The target is a DUF2185 domain-containing protein from Delftia.

Target sequence: MNNHSNLKSLQKEKCILAGSPESYPDESLQIGIALQTRGKQPITGMRANPENGTAGWYIWAGDYSEDPDFFQPIHISHVPDVWPALMPYLALAPGYRFIIDDEGYEDIWHEPVITKK

Starting nanobody, numbered sequentially along the chain: QVQLQESGGGLVQAGGSLRLSCAVSGIDFSTRVIYWYRQAPGKQRELVAIIMNSGGTYYADSAKGRFTISRDNTKNTVYLQMDNLKPEDTAVYYCNALQNLSNYWGQGTQVTVSS

Backbone model:
Amino acid sequence: MNNHSNLKSLQKEKCILAGSPESYPDESLQIGIALQTRGKQPITGMRANPENGTAGWYIWAGDYSEDPDFFQPIHISHVPDVWPALMPYLALAPGYRFIIDDEGYEDIWHEPVITKK
Amino acid sequence: QVQLQESGGGLVQAGGSLRLSCAVSGIDFSTRVIYWYRQAPGKQRELVAIIMNSGGTYYADSAKGRFTISRDNTKNTVYLQMDNLKPEDTAVYYCNALQNLSNYWGQGTQVTVSS
């Protein structure tokens, strides 16, 4: 009960601090998470434009990899169970990115939406 | 095409300093996050420092307090100032950028710290 109220307040707070529009994804949507990287530092997230059942997020820890299987599709409804640290940042609008760590580091910024190379 | 080119490596005695440069072309430098990594022989590549387009900086534990990352948007260049160098800092240092989830790497510059 209080978790949902507290979460939305935290998500709103991150958007305000970053100057981001609030863009709350439906929890049935999927995001790309490199689950095998959990426990590494720092955590990086990048939000592309949402497409076909996705909220546009790609999130990993430590080193990024171009392996085709690097990201696993995970429903947002499952994120609190598998990687709860991500939840405050998921309402940042497309084009926003974040880097956080387990010692309180946090940077949130916008990169212009760019077309596929 | 996106290109990153490192320079400034060399041989230095422990306690010394070096400044590495990473010249970036082929992308809009002012909007890019630039990473420094290093890789010692026989070890996995490890993150050293990040500079965000916001101006924020992040340092791995091994670099905190000794290394400083900075950028000069007029020269499209990122710097890594390395002070109080230790033999453990010996590695090839690489700069890296992501564009649309694609990695772009420089060729690396060798740093060798003698005891």
């Amino acid at each position: 009960m209080n978790n949902h109220s507290n979460l939305k307040s935290l998500q709103k707070e991150k958007c305000i601090l970053a100057g981001s529009p609030e863009s709350y994804p439906d929890e049935s949507l999927q995001i790309g998470i490199a689950l095998q990287t959990r426990g590494k530092q720092p955590i990086t997230g990048m939000r592309a434009n949402p497409e076909n059942g996705t909220a546009g997020w790609y999130i990993w820890a430590g080193d990024y990899s171009e392996d085709p299987d690097f990201f696993q599709p995970i429903h947002i409804s499952h994120v609190p169970d598998v990687w709860p640290a991500l939840m405050p940042y998921l309402a940042l609008a497309p084009g926003y990115r974040f880097i956080i760590d387990d010692e309180g580091y946090e940077d949130i910024w916008h990169e212009p939406v760019i077309t596929k190379k | 095409q996106v290109q990153l080119q490192e320079s400034g490596g060399g041989l230095v005695q422990a306690g010394g300093s070096l400044r590495l440069s990473c010249a970036v072309s082929g992308i809009d430098f002012s909007t890019r996050v630039i990473y420094w990594y290093r890789q010692a022989p026989g070890k996995q590549r490890e993150l050293v420092a990040i500079i965000m387009n916001s101006g924020g900086t992040y340092y791995a534990d091994s670099a905190k307090g000794r290394f400083t990352i900075s950028r000069d948007n007029t020269k499209n260049t990122v710097y890594l100032q390395m002070d109080n160098l230790k033999p453990e800092d010996t590695a090839v240092y690489y700069c890296n950028a992501l564009q649309n989830l694609s990695n772009y790497w420089g060729q690396g510059t060798q740093v060798t710290v003698s005891s």

Every structure and outcome here is a computer prediction, and none has been measured at the bench.

The first step makes p.Asn103Ser in the binder's CDR3, and the variant scores above the starting design. Like the asparagine, serine rests against target Tyr64 and hydrogen-bonds to Glu66 through the backbone, but it also packs against Glu66. Binder Gln99 gains a contact with target Ile114. A smaller neutral side chain may let the two loops settle closer together. This design becomes the running best.

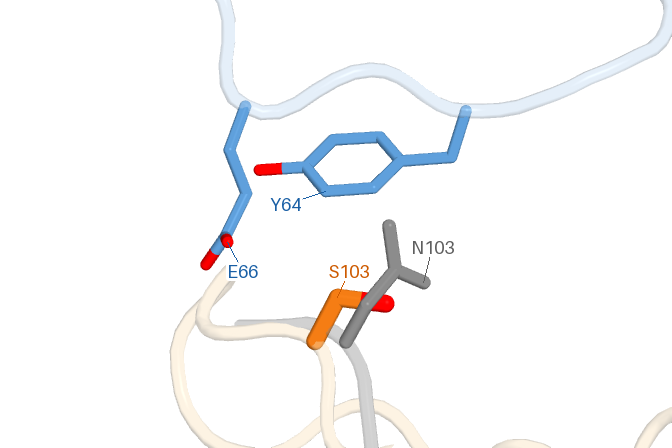
Binder p.Asn103Ser beside target Tyr64 and Glu66, with the old side chain gray, the new one orange and target residues blue. Each close-up shows one of several predicted models, with close polar atoms joined by dashes; the text goes by what most predictions agree on, which may be fewer bonds.

Next comes p.Tyr58Gln in CDR2, which scores far below the running best. The binder's tyrosine lies against target Pro42, Asp101 and Tyr105, and with glutamine the complex has no reliable pose. A flexible amide is probably a poor substitute for a broad ring between a proline and another aromatic residue.

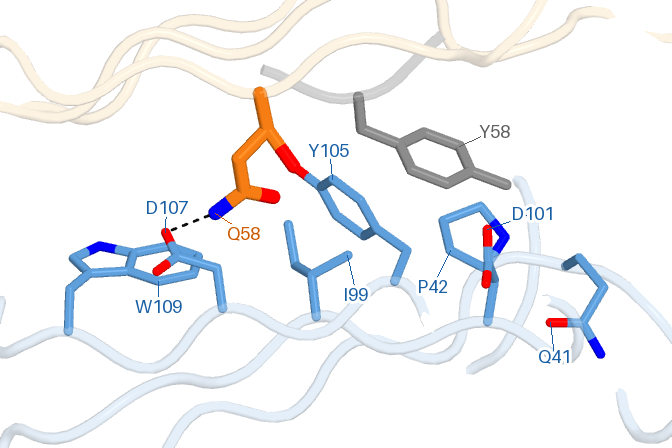
Binder p.Tyr58Gln with target Pro42, Asp101, Tyr105 and their neighbors.

The pair p.Val33Pro/p.Ser103Asp also scores far below the running best, and its binding mode is uncertain. In CDR1, Val33 packs against target Trp109 and forms a backbone hydrogen bond with Glu111. Proline restricts the backbone and has no amide hydrogen to donate, while aspartate brings negative charge toward target Glu66. Either could be responsible.

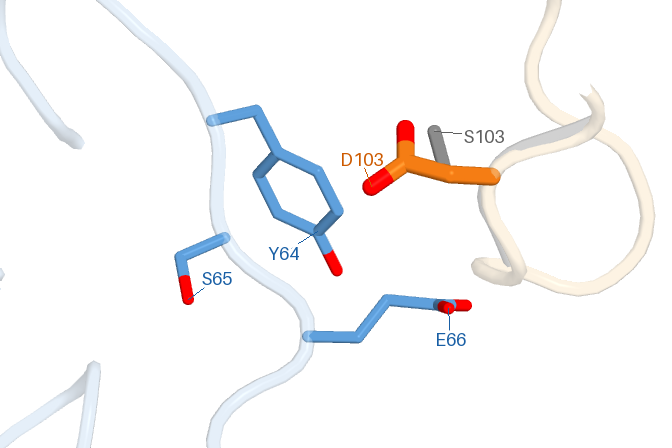
Binder p.Ser103Asp near target Tyr64, Ser65 and Glu66, overlaid on the earlier design's pose.

With p.Tyr35Trp/p.Ile50Phe, the design scores well below the running best. Binder Tyr35 in CDR1 only grazes target Trp60, and Ile50 in CDR2 meets target Ile99. Both replacements are bulkier, and no convincing complex emerges. Crowding is plausible, though it cannot be assigned to either site.

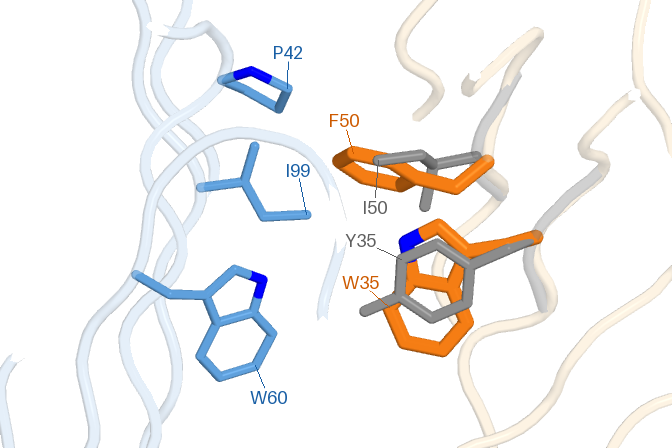
Binder p.Tyr35Trp/p.Ile50Phe with target Pro42, Trp60 and Ile99, overlaid on the earlier design's pose.

The single edit p.Ser103Phe scores far below the running best. Serine fits against target Tyr64 and Glu66, whereas the phenylalanine variant cannot be placed with confidence. An aromatic neighbor might seem to invite a ring, but the backbone hydrogen bond to Glu66 probably requires a close approach that leaves little room.

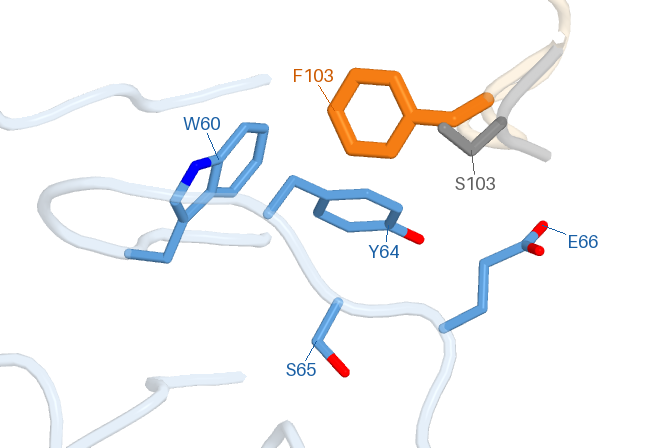
Binder p.Ser103Phe near target Trp60, Tyr64 and Glu66, overlaid on the earlier design's pose.

In CDR2, p.Met52His scores a long way below the running best and leaves the pose unresolved. The methionine reaches across target Ile99, Tyr105, Asp107 and Trp109. Its flexible, nonpolar chain can follow this largely hydrophobic strand surface, which a rigid, polar imidazole presumably cannot.

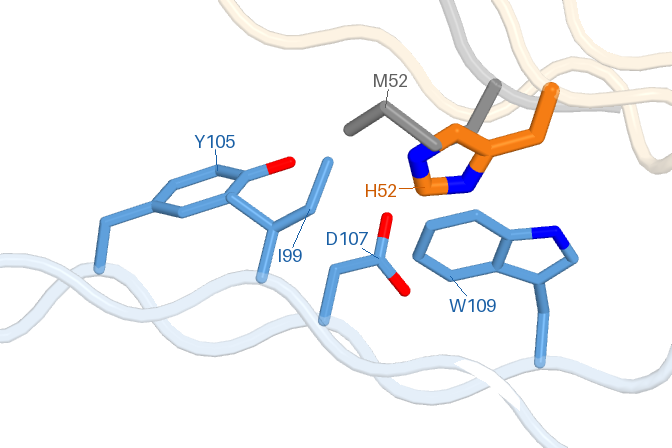
Binder p.Met52His among target Ile99, Tyr105, Asp107 and Trp109.

The next step, p.Tyr58Pro/p.Asn100Ile, scores far below the running best, with no dependable pose. It takes away the binder's ring beside target Pro42 and Tyr105, along with the CDR3 amide of Asn100, which touches target Ile114 and hydrogen-bonds to its backbone. The glutamine result suggests that losing the tyrosine could be enough, so little can be concluded about the isoleucine.

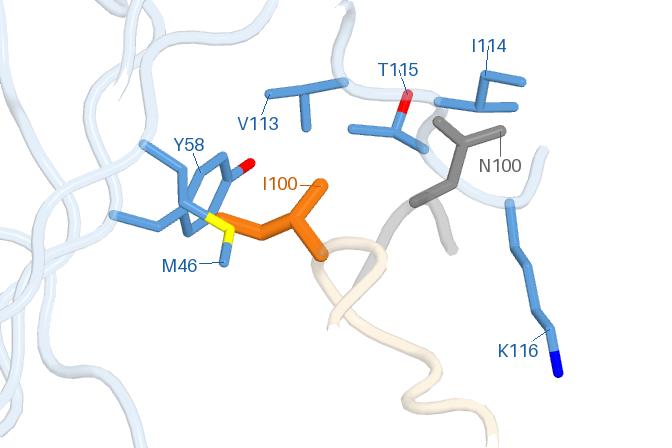
Binder p.Asn100Ile with target Met46, Tyr58, Val113 and Ile114.

Combining p.Asn100Arg/p.Ser103Asp gives a design that scores well below the running best and has no settled position on the target. Arginine is much longer than the asparagine that meets the backbone of target Ile114, and aspartate again approaches the acidic Glu66. Their effects cannot be separated here.

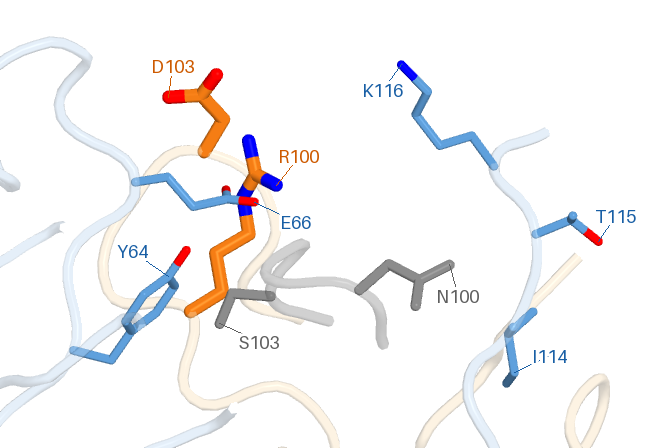
Binder p.Asn100Arg/p.Ser103Asp with target Tyr64, Glu66 and Ile114, overlaid on the earlier design's pose.

The variant carrying p.Ser54Thr/p.Asn100Asp scores above the running best. In CDR2, threonine gives up the serine's hydrogen bond to target Asp107 and only brushes that residue and Trp109. Asp100 keeps the asparagine's packing and hydrogen bond with target Ile114. These contacts do not explain the gain, although a negative charge may suit the vicinity of target Arg97. Both edits are carried forward.

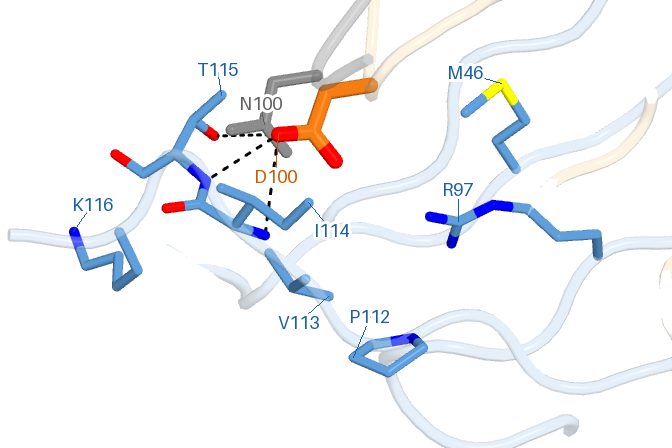
Binder p.Asn100Asp with target Arg97, Ile114 and surrounding residues.

The edits p.Arg32Lys/p.Asp100Ile together score far below the running best. In CDR1, lysine still touches target Glu111 but lacks the arginine's salt bridge to it and its hydrogen bond to the Pro112 backbone. Ile100 leaves target Ile114 for Met46, Tyr58, Phe71 and Val113. Binder Leu98 gains a backbone hydrogen bond to target Arg97, but binder Thr31, Asn53 and Leu101 lose their links to Pro112, His110 and Tyr64, respectively. The new hydrophobic packing seems not to repay the wider rearrangement.

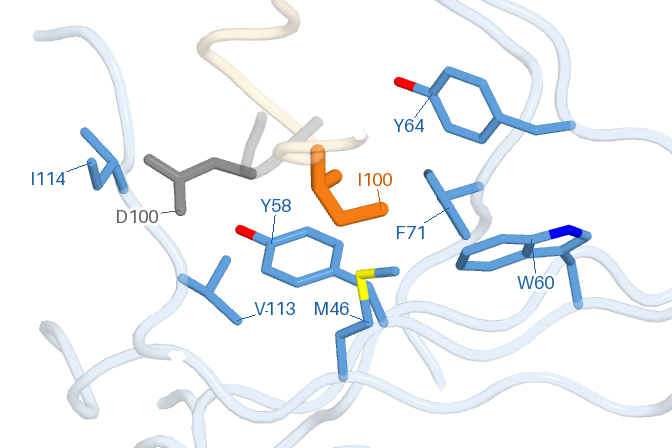
Binder p.Asp100Ile among target Met46, Tyr58, Phe71, Val113 and Ile114.

The CDR1 pair p.Arg32Ala/p.Val33Ile scores above the running best. Alanine makes no lasting contact, so the salt bridge to target Glu111 disappears, but so does the arginine's closeness to the like-charged target Arg97. Ile33 stays against target Trp109 without valine's backbone bond to Glu111. Binder Tyr37 now hydrogen-bonds to target Asp63, Leu101 reaches target Trp60, and Asn53 trades the target's His110 backbone for Glu111, while Thr31 and Gln99 lose their packing on target Pro112 and Ile114. Relief of repulsion or fuller coverage of the tryptophan could underlie the gain. Both edits are kept.

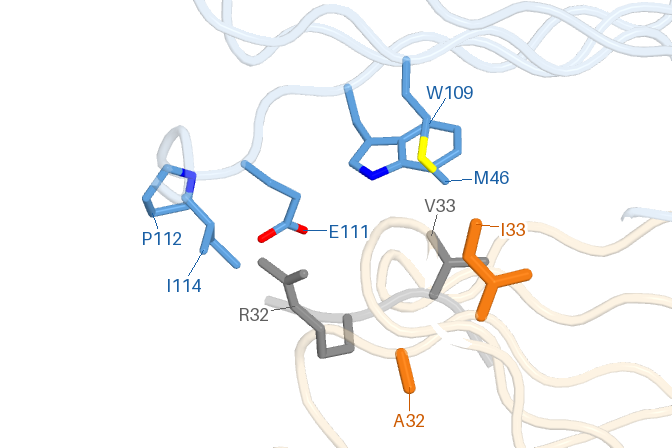
Binder p.Arg32Ala/p.Val33Ile with target Trp109, Glu111 and Pro112.

On this new background, p.Thr31Phe/p.Ser103Asp scores far below the running best and yields no trustworthy pose. Thr31 in CDR1 only skims target Arg97 and Glu111, a charged setting with little obvious use for a phenyl ring. Aspartate at binder position 103 has now appeared repeatedly in low-scoring variants, each time with another edit.

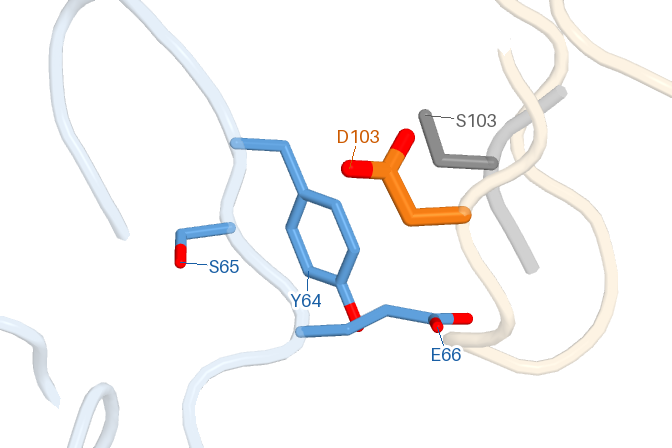
Binder p.Ser103Asp beside target Tyr64, Ser65 and Glu66.

With p.Asp100Tyr/p.Ser103Gly, the design scores well below the running best. Binder Asp100 by now forms a salt bridge with target Arg97, which tyrosine exchanges for a contact with Ala48. Glycine keeps the backbone bond to target Glu66 but loses serine's packing there and on Tyr64. Binder Tyr37 loses its bond to target Asp63, although Thr31 gains contact with Glu111. Both the lost ion pair and a looser CDR3 may contribute.

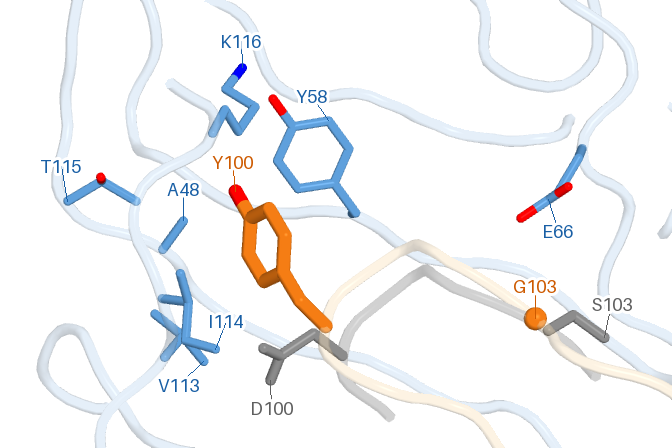
Binder p.Asp100Tyr/p.Ser103Gly with target Ala48, Tyr58, Glu66 and Ile114.

Another CDR3 pair, p.Asp100Arg/p.Leu101Gly, scores far below the running best, and its placement is uncertain. Arginine reverses the charge facing target Arg97. Glycine removes a leucine that nestles among target Tyr58, Trp60 and Tyr64 while its backbone bonds to Tyr64. Charge repulsion and an emptied aromatic pocket are both credible causes.

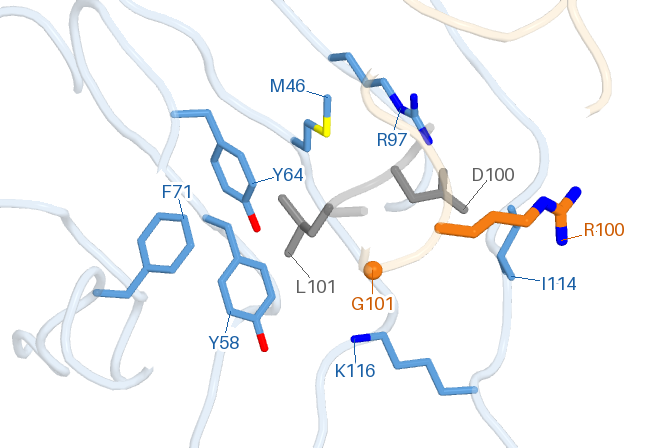
Binder p.Asp100Arg/p.Leu101Gly with target Tyr58, Tyr64 and Arg97, overlaid on the earlier design's pose.

Back in CDR2, p.Asn53Ser scores above the running best. Serine preserves the asparagine's hydrogen bonds to target Trp109 and Glu111, and binder Thr31 now packs against Glu111. A compact hydroxyl may do the same job while letting the neighboring loop draw closer. The edit joins the running best.

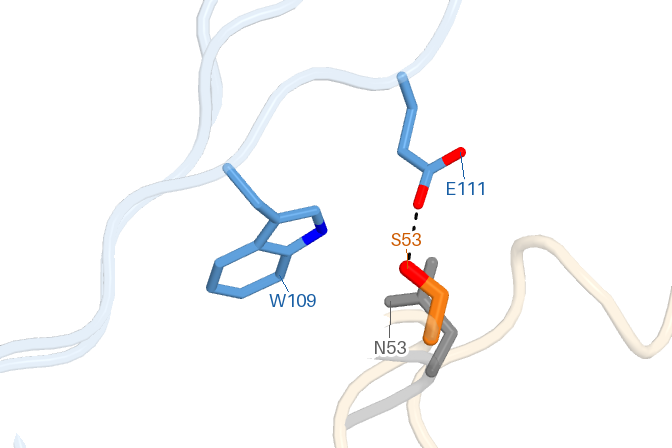
Binder p.Asn53Ser beside target Trp109 and Glu111.

The combination p.Thr31Glu/p.Tyr58Met scores far below the running best. Glu31 keeps touching target Glu111 but sets like charges side by side. Methionine covers target Pro42, Asp101 and Tyr105 and adds Ile99, yet it cannot make the hydrogen bond that the tyrosine now donates to Asp101. Binder Ile50, Met52 and Thr57 lose their links to target Ile99, Asp107 and Tyr105, respectively, though Thr54 gains a hydrogen bond to Asp107. Repulsion, a disturbed CDR2 or both could explain the drop.

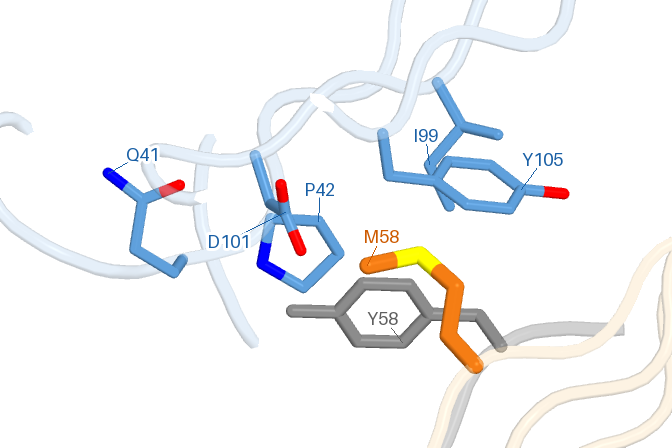
Binder p.Tyr58Met with target Pro42, Ile99, Asp101 and Tyr105.

The variant with p.Ser53Asp/p.Ser102Lys scores below the running best. Asp53 keeps the hydrogen bond to target Trp109 and forms a salt bridge with Arg97, but binder Asp100 loses its own bridge to that arginine. The new carboxylate also sits near target Glu111, formerly serine's hydrogen-bond partner. In CDR3, Lys102 hardly reaches target Glu66, just like the serine it replaces. The design appears to relocate a salt bridge while adding a repulsion.

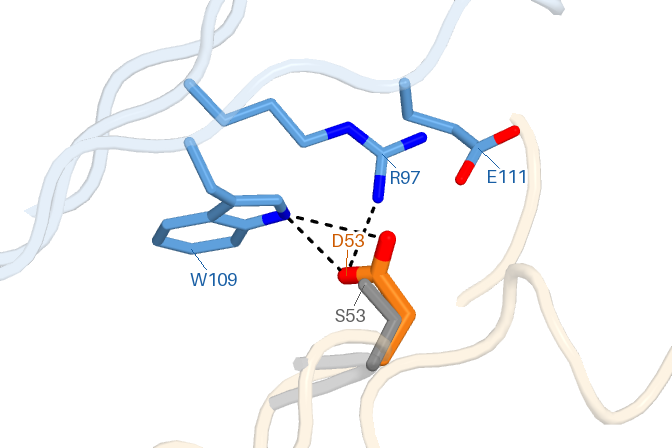
Binder p.Ser53Asp with target Arg97, Trp109 and Glu111.

Chemically modest edits, p.Thr31Asn/p.Tyr58Phe, give a design that scores far below the running best. Asparagine touches target Glu111 as threonine does. Phenylalanine stays against target Pro42 and Asp101 but loses both the hydrogen bond to Asp101 and the packing on Tyr105. This suggests that the tyrosine's hydroxyl helps position its ring, although an effect of Asn31 cannot be excluded.

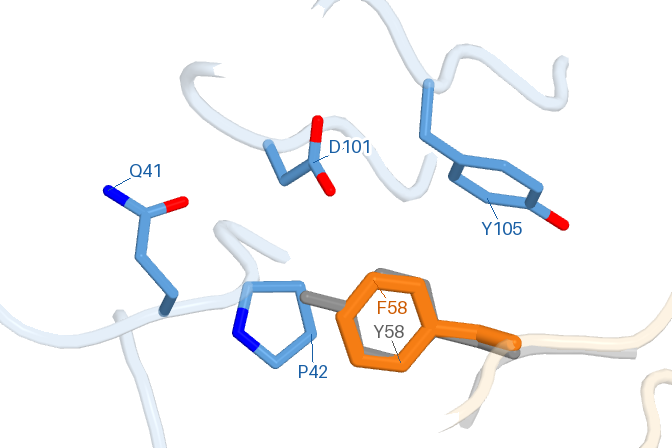
Binder p.Tyr58Phe with target Gln41, Pro42, Asp101 and Tyr105.

On its own, p.Ser103Asp scores far below the running best. Aspartate retains the packing on target Tyr64 and Glu66 and the backbone hydrogen bond, so lost contacts do not account for the result. Since the similarly sized but neutral asparagine is tolerated in the starting design, negative charge beside Glu66 is the likely cause. This edit may also have been enough to lower the earlier pairs that contain it.

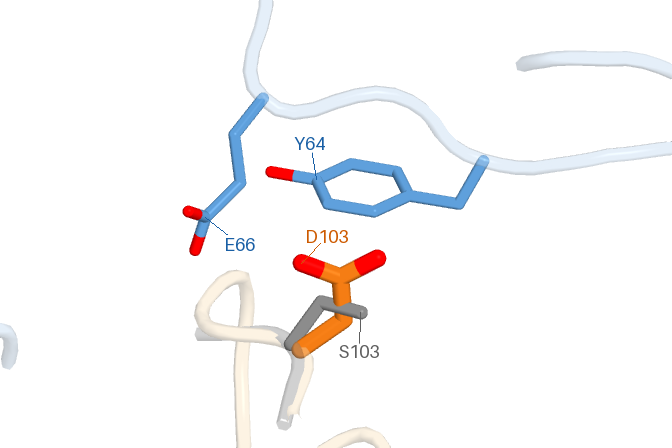
Binder p.Ser103Asp against target Tyr64 and Glu66.

The overall best design carries p.Arg32Ala/p.Val33Ile/p.Asn53Ser/p.Ser54Thr/p.Asn100Asp/p.Asn103Ser. It scores far above the starting nanobody, and its interface is predicted with confidence.

Final sequence: QVQLQESGGGLVQAGGSLRLSCAVSGIDFSTAIIYWYRQAPGKQRELVAIIMSTGGTYYADSAKGRFTISRDNTKNTVYLQMDNLKPEDTAVYYCNALQDLSSYWGQGTQVTVSS

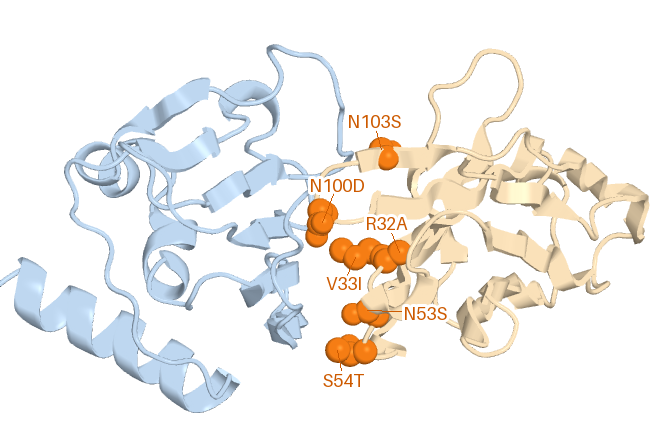
The final complex, with the target pale blue, the binder pale orange and the side chains that differ from the start shown as orange spheres.

The predictions favor a binder that covers two largely hydrophobic patches on this target. On the first, binder Ile33, Ile50 and Met52 lie over the surface formed by target Ile99, Tyr105 and Trp109, while binder Tyr58 rests on Pro42 and Tyr105 and hydrogen-bonds to Asp101. Single edits support keeping both the methionine and the tyrosine. On the second, binder Leu98 and Leu101 supply aliphatic side chains to target Met46, Tyr58, Trp60 and Tyr64, although neither leucine is tested alone.

Around these patches, the predictions favor small, neutral serines at binder position 53, facing target Trp109 and Glu111, and at position 103, facing Tyr64 and Glu66. Aspartate at binder position 100 complements target Arg97, and the best design has alanine instead of a positive charge at position 32, though both arrive in paired edits. In the framework, binder Tyr37 and Lys64 add polar links to target Asp63 and Glu103.

The changes to avoid are bulk or negative charge at binder position 103, histidine at 52 and replacement of the tyrosine at 58. Paired edits also argue, less firmly, against acidic side chains at 31 or 53 near target Glu111, against enlarging 35 and 50 together, and against large or positive residues at 100.